Interviewer: What is the target, and where does the binder sit?

Designer: The target is Hfq, a bacterial RNA-binding protein. An antibody Fv is modelled against a patch of its beta strands and adjoining loops. Every structure and outcome here is a computational prediction, with no binding measurements behind it.

Interviewer: The target sequence is: MPFKLQETFLNTARKQRIRVSIYLVNGIRLQGRIRSFDTYTILLDDGRNQTLVFKHAITTIIPSERIEFKFLGGGEEQQGAEAGTQTAEGEIDPNAL

The starting antibody, numbered sequentially along each chain, is: VH: EVKLVESGGGLVKPGGSLKLSCAASGFSFSIYEMSWIRQTPEKRLEWVATIEGITGSTYYPDSVKGRFTISKDNARNTLYLQMSSLRSGDTALYYCTRANYRRGGLDVWGQGTTVTVSS VL: DVLMTQTPLSLPVSLGDQASISCRSSQSLLYGNDINFLEWYLQKPGQSPKLLIYKASNRASGVPDRFSGSGSGTDFTLKISRVEAEDLGVYYCFQDWFGVLTFGSGTKLEIK

The first trial is VH Ile31→Leu + VH Glu52→Gln. What happens?

Designer: VH Ile31 rests against target Ile28, while VH Glu52 hydrogen-bonds to the backbone of target Gln31 and lies near the similarly charged Asp46. The pair is predicted to be tolerated, with no gain, so the start remains the working design. Glutamine removes the charge conflict and bonds to Gln31, but leucine only grazes Ile28. The effects may cancel, or both may be small.

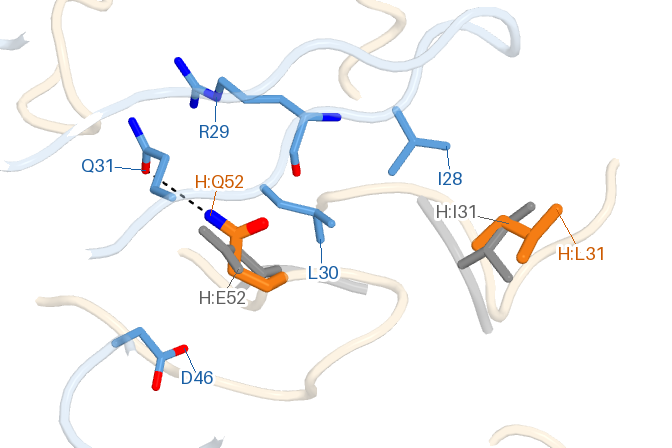
VH Glu52→Gln + VH Ile31→Leu, with old side chains gray, new ones orange, and target Ile28, Gln31 and Asp46 blue. These views use one predicted model apiece and draw its polar contacts as dashes; the text follows the consensus of the predictions, so the two can differ.

Interviewer: What about VH Ile31→Leu + VL Asp96→Glu?

Designer: The isoleucine touches target Ile28, and the aspartate forms a salt bridge with target Arg29. The variant comes out level in the prediction and is not kept. Both contacts survive, probably because each replacement preserves the original chemistry.

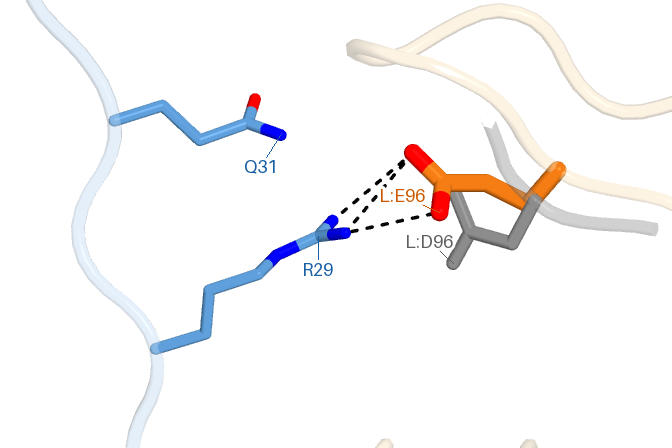
VL Asp96→Glu beside target Arg29 and Gln31.

Interviewer: And VH Tyr101→Val + VL Leu29→Phe + VL Phe98→Leu?

Designer: VH Tyr101 lies against target Tyr23, Gly27 and Arg29. VL Phe98 covers target Arg19 to Ser21 and Ile62 to Ser64, while VL Leu29 has no stable contact. The calculation strongly disfavors this set and finds no reliable binding arrangement. Shrinking both aromatic side chains plausibly removes too much packing, though neither mutation is tested alone.

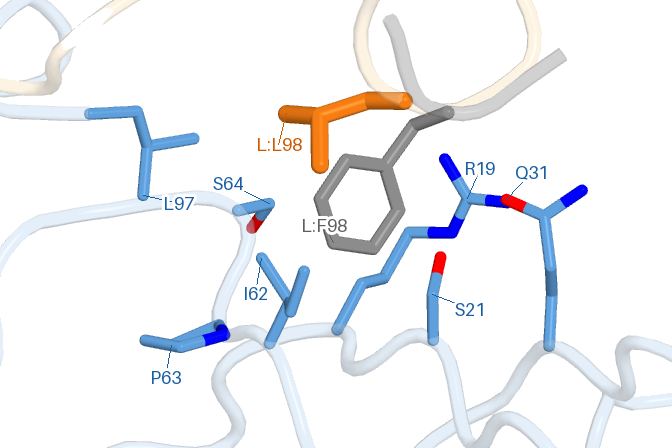
VL Phe98→Leu, overlaid on the earlier pose, with target Arg19, Ser21 and Ile62.

Interviewer: How does VH Ile54→Leu + VH Thr58→Ser fare?

Designer: The isoleucine contacts target Leu30, and the threonine brushes target Arg48. The mutations are predicted to be tolerated, leaving the working design unchanged. Leucine reaches both Ile28 and Leu30 on the target, while serine makes no lasting contact. This hydrophobic patch seems to accept either aliphatic shape.

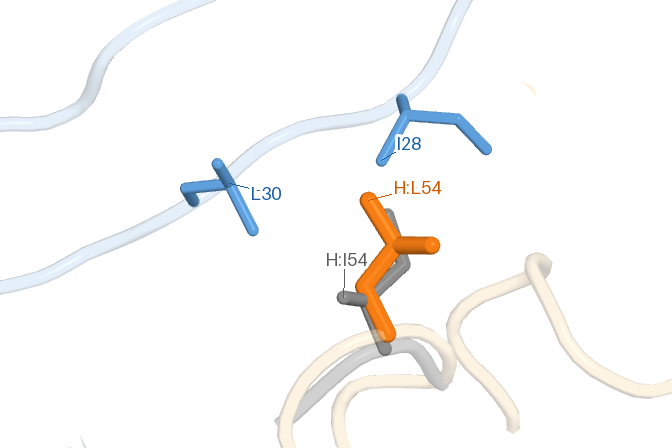
VH Ile54→Leu with target Ile28 and Leu30.

Interviewer: What comes of VH Ile31→Leu + VH Tyr101→Asp + VL Phe37→Glu?

Designer: The original residues meet target Ile28, the patch around Gly27, and Ile62, respectively. This is a much poorer predicted binder, with no dependable pose. Since the leucine is tolerated in earlier trials, suspicion falls on the carboxylates, which are costly to bury where aromatic rings sat.

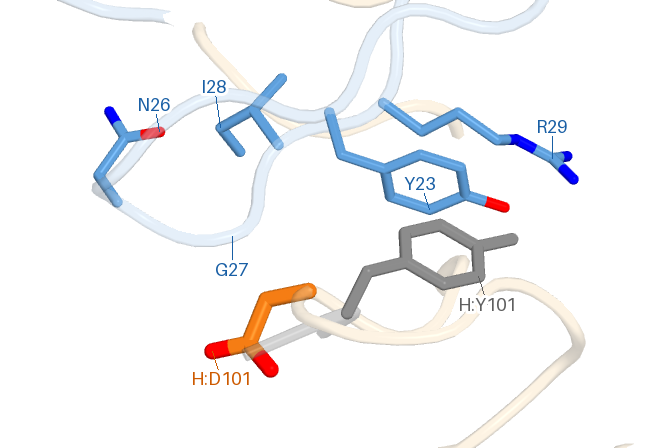
VH Tyr101→Asp with target Tyr23, Gly27 and Arg29.

Interviewer: And VL Ser28→Tyr + VL Tyr31→Thr?

Designer: VL Ser28 has no regular partner, but VL Tyr31 leans on target Ile62 and Pro63 and bonds to the Ile61 backbone. The pair comes out behind in the prediction and cannot be placed confidently. Threonine is probably too short to take over the tyrosine's contacts.

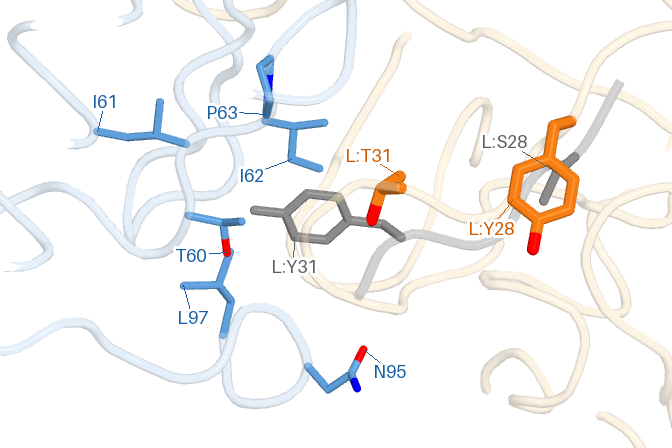
VL Tyr31→Thr + VL Ser28→Tyr with target Ile61, Ile62 and Pro63.

Interviewer: What about VL Ser28→Ile + VL Leu30→Tyr, in the same loop?

Designer: Neither original residue consistently touches the target. The calculation shows no preference, and the pair is set aside. The replacements also stay out of contact, which may explain the indifference, although a hydrogen bond is lost and another gained elsewhere.

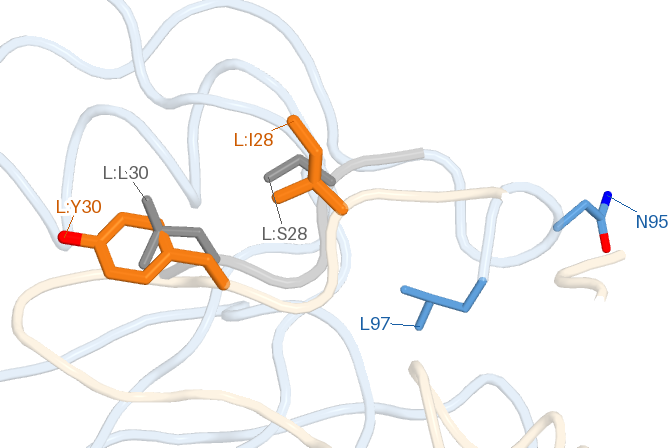
VL Ser28→Ile + VL Leu30→Tyr with target Asn95 and Leu97.

Interviewer: Next is VH Glu52→Gln + VL Phe37→Tyr + VL Trp97→Tyr.

Designer: VH Glu52 bonds to the target Gln31 backbone near Asp46. Both VL rings touch target Ile62, and the tryptophan also meets Ser64. The combination is predicted to be advantageous and becomes the working design.

The antibody shifts. VH Gln52 bonds to the target Arg29 backbone, VL Tyr97 lies against target Arg19, and VL Tyr37 only skims Ile62. VH Tyr59 gains a hydrogen bond to target Asp46, while VH Tyr101 leaves target Tyr23. Removing a negative charge near Asp46 may help, but that mutation brought no gain alongside VH Ile31→Leu, so the credit belongs to the set.

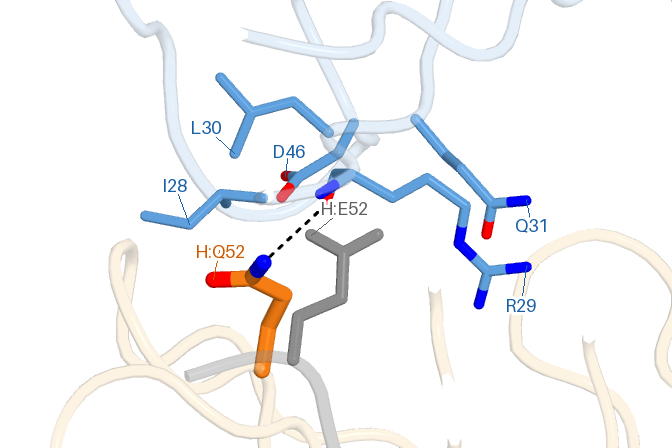
VH Glu52→Gln with target Arg29, Gln31 and Asp46.

Interviewer: On that background, what does VH Tyr101→Pro + VL Gly32→Leu do?

Designer: The tyrosine now contacts target Ile28 and Arg29, and the glycine shares a backbone hydrogen bond with target Pro63. The result is a poorer predicted binder. Proline touches target Gly27 and Ile28, leucine meets target Pro63, Glu65 and Arg66, and VL Asp34 loses its salt bridge to Arg66. The added packing apparently fails to repay the lost polar bonds and aromatic surface.

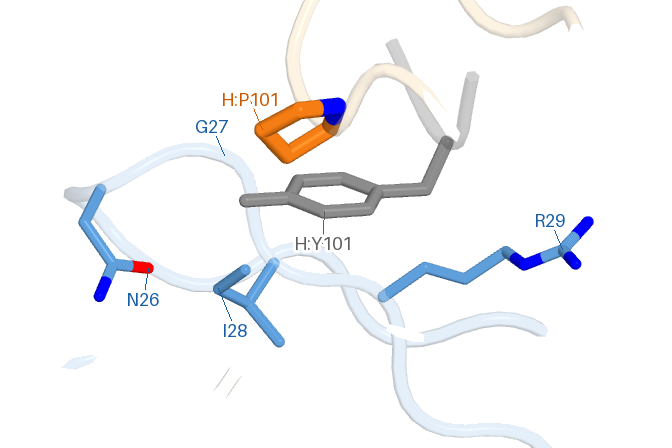
VH Tyr101→Pro with target Gly27, Ile28 and Arg29.

Interviewer: And VH Thr55→Arg + VH Tyr59→His + VL Asp34→Val?

Designer: The threonine lightly touches target Leu30, Asp46, Asn49 and Thr51. The tyrosine bonds to Asp46 and rests on target Arg48, and the aspartate pairs with target Arg66. These mutations are predicted to be damaging, and no clear pose emerges. Valine cannot form the salt bridge, histidine has less reach, and arginine may crowd its neighbors. Any of these could contribute.

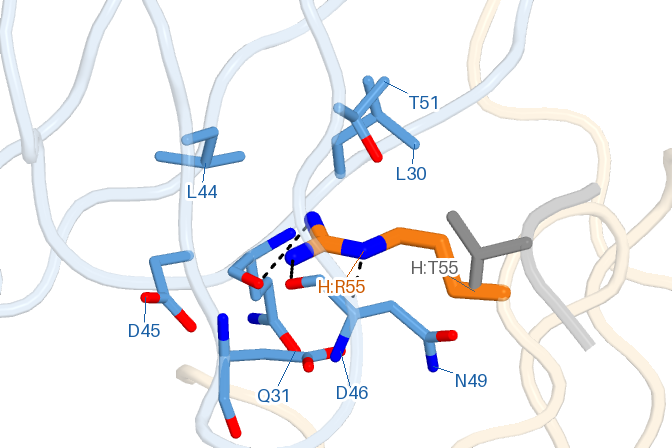
VH Thr55→Arg with target Leu30, Asp46, Asn49 and Thr51.

Interviewer: What happens with VH Ser57→Ala + VL Tyr37→Lys?

Designer: The serine bonds to target Asp46 and Asn49 and touches Arg48, while the tyrosine grazes target Ile62. The prediction is about even, so neither mutation is retained. Alanine gives up those bonds, and lysine bonds to target Tyr23 but sits near the positive Arg29. The pose moves and VH Tyr101 recovers its contacts with target Tyr23 and Gly27, perhaps offsetting the losses.

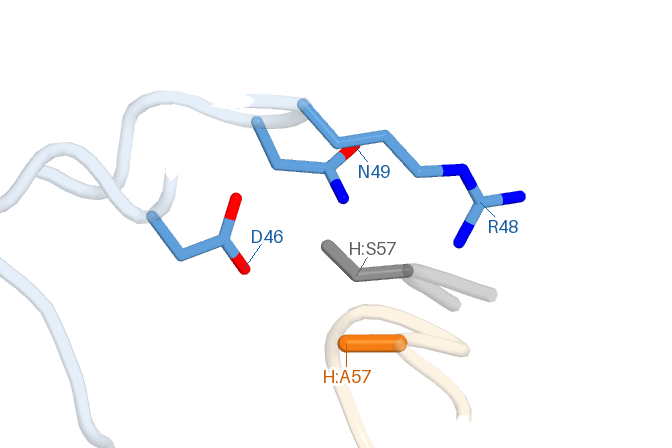
VH Ser57→Ala with target Asp46, Arg48 and Asn49.

Interviewer: How about VL Asp34→Asn + VL Phe98→Asp?

Designer: The aspartate pairs with target Arg66, and the phenylalanine spans target Arg19, Val20, Gln31 and Ser64. This variant falls far behind in the prediction, without a trustworthy placement. Losing a charge pair and a broad packing surface together is the likely cause.

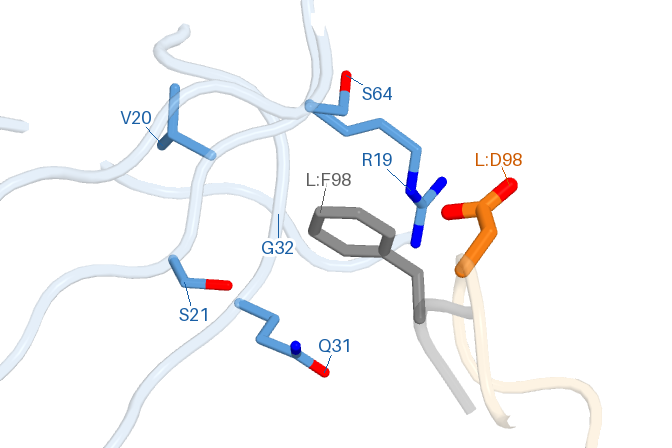
VL Phe98→Asp, overlaid on the earlier pose, with target Arg19, Val20, Gln31 and Ser64.

Interviewer: And VH Ile31→Asn + VH Ser57→Arg?

Designer: The isoleucine sits on target Ile28, and the serine nestles among target Asp46, Arg48 and Asn49. The pair is predicted to be severely damaging, leaving the binding geometry unresolved. Asparagine may suit the hydrophobic contact poorly, while arginine could be too bulky for the serine's place or be repelled by Arg48.

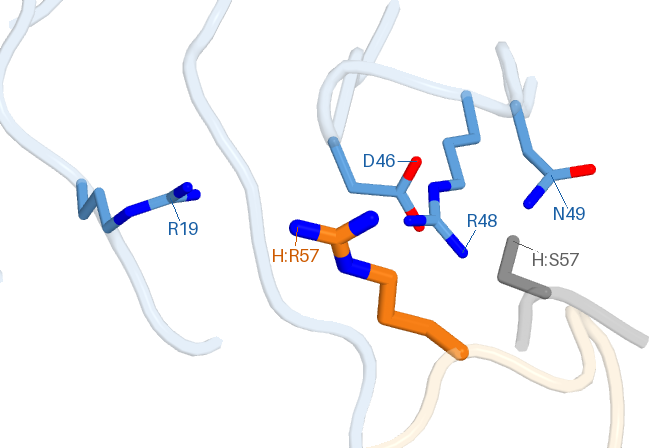
VH Ser57→Arg with target Asp46, Arg48 and Asn49.

Interviewer: What does VH Asp107→Glu + VL Asp96→Glu do?

Designer: VH Asp107 has no persistent target contact, and VL Asp96 pairs with target Arg29. This is a far better predicted binder and becomes the working design. VL Glu96 keeps the salt bridge, VH Glu107 remains out of contact, and VH Lys65 no longer lies near the like-charged target Arg48. Those contacts do not explain so large a gain. The VL mutation gave no benefit in its earlier pairing, so the new background or the VH mutation may matter.

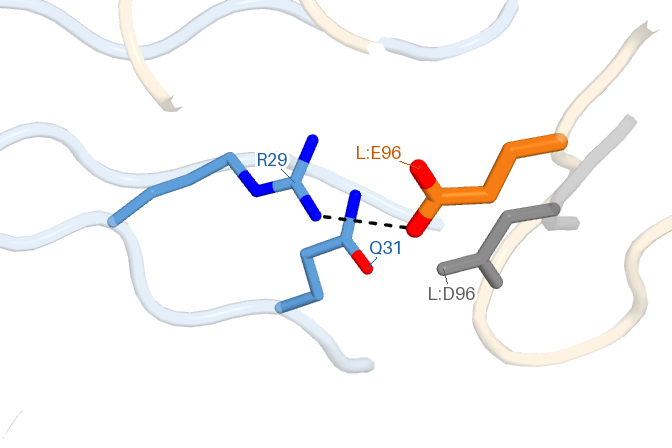
VL Asp96→Glu with target Arg29 and Gln31.

Interviewer: From there, what about VH Arg102→Ile + VL Ile35→Leu?

Designer: Neither residue holds a contact with the target. Both mutations together are predicted to be tolerated, but are not carried forward. The new side chains find no partners either, presumably why little changes.

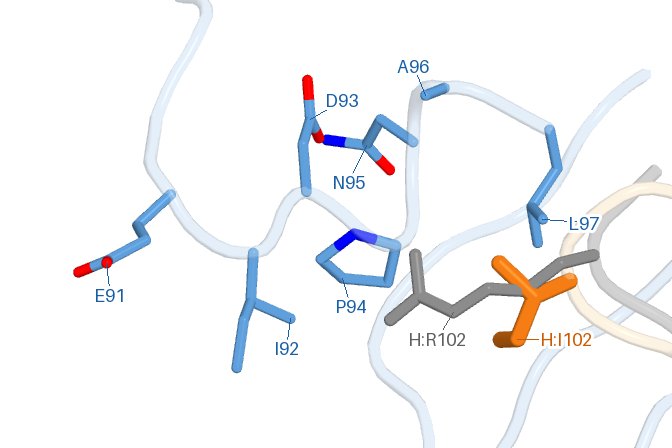
VH Arg102→Ile with target residues Glu91 to Leu97.

Interviewer: And VH Ser57→Asn + VH Tyr59→Leu?

Designer: Both original residues bond to target Asp46 and touch Arg48, and the serine also bonds to target Asn49. The calculation disfavors the pair. Asparagine keeps the serine's hydrogen bonds, but leucine loses contact and the pose shifts. That points toward the missing tyrosine, whose ring and hydroxyl leucine cannot replace.

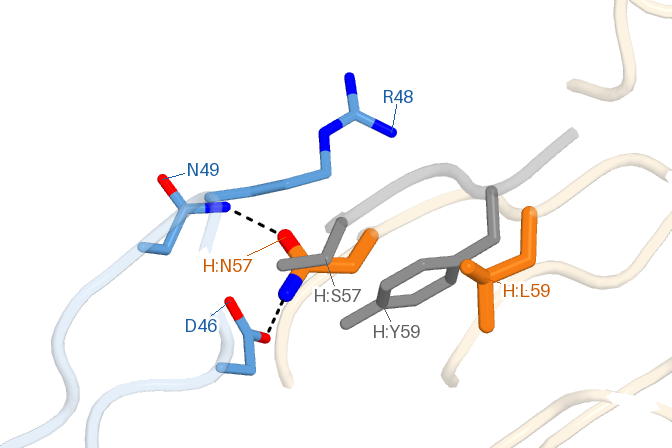
VH Ser57→Asn + VH Tyr59→Leu with target Asp46, Arg48 and Asn49.

Interviewer: How does VH Arg102→Leu + VL Tyr37→Phe + VL Glu96→Asp fare?

Designer: The arginine has no stable target partner, the tyrosine skims target Ile62, and the glutamate pairs with target Arg29. The set is heavily disfavored by the calculation. Leucine reaches target Asn26 and Gly27, phenylalanine meets Ile62, and aspartate keeps the salt bridge. However, the antibody shifts, and VH Ser57, Thr58 and Tyr59 lose contacts with target Arg48. Loosening that loop may outweigh the new packing.

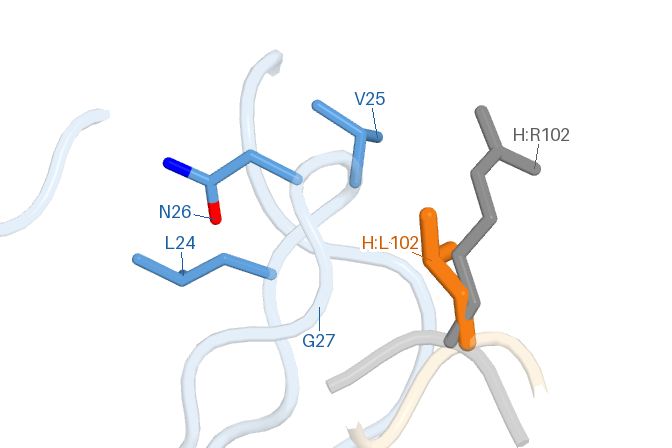
VH Arg102→Leu, with the old binder overlaid on the new pose, beside target Asn26 and Gly27.

Interviewer: Which design is best overall?

Designer: The one carrying VH Glu52→Gln + VH Asp107→Glu + VL Phe37→Tyr + VL Asp96→Glu + VL Trp97→Tyr. It comes out far ahead of the start in the prediction, with moderate confidence in its interface.

Its sequence is: VH: EVKLVESGGGLVKPGGSLKLSCAASGFSFSIYEMSWIRQTPEKRLEWVATIQGITGSTYYPDSVKGRFTISKDNARNTLYLQMSSLRSGDTALYYCTRANYRRGGLEVWGQGTTVTVSS VL: DVLMTQTPLSLPVSLGDQASISCRSSQSLLYGNDINYLEWYLQKPGQSPKLLIYKASNRASGVPDRFSGSGSGTDFTLKISRVEAEDLGVYYCFQEYFGVLTFGSGTKLEIK

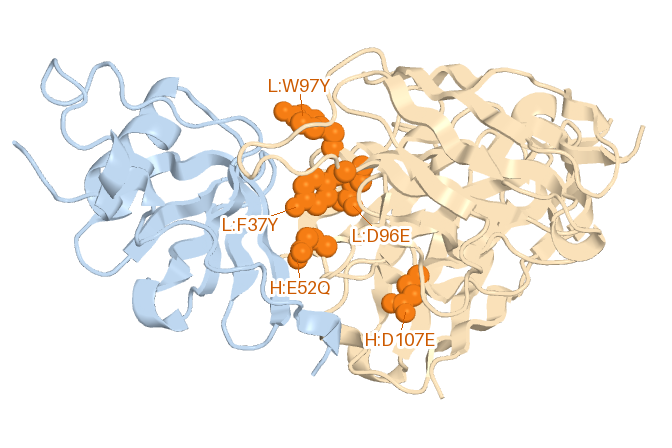
The whole final complex, with the target pale blue, the binder pale orange, and side chains that differ from the start as orange spheres.

Interviewer: So what does this target want from a binder?

Designer: The predictions favor acidic partners for its arginines: VH Glu33 and VL Glu96 for target Arg29, and VL Asp34 for target Arg66. They favor aromatic packing, with VH Tyr101 on target Ile28 and Arg29, VL Tyr97 and Phe98 around target Arg19, and VL Tyr31 by target Ser64. Aliphatic side chains at VH positions 31 and 54 suit target Ile28.

Around target Asp46, Arg48 and Asn49, the preference is for neutral hydrogen-bonding residues, with a compact side chain at VH position 57 and tyrosine at VH position 59. Nearby, VH Gln52 meets the target backbone without adding negative charge.

The predictions argue against shrinking or charging the rings at VH position 101 and VL position 98, adding bulk at VL Gly32, or placing arginine at VH positions 55 and 57. Because the mutations come in groups, each of these preferences remains an inference.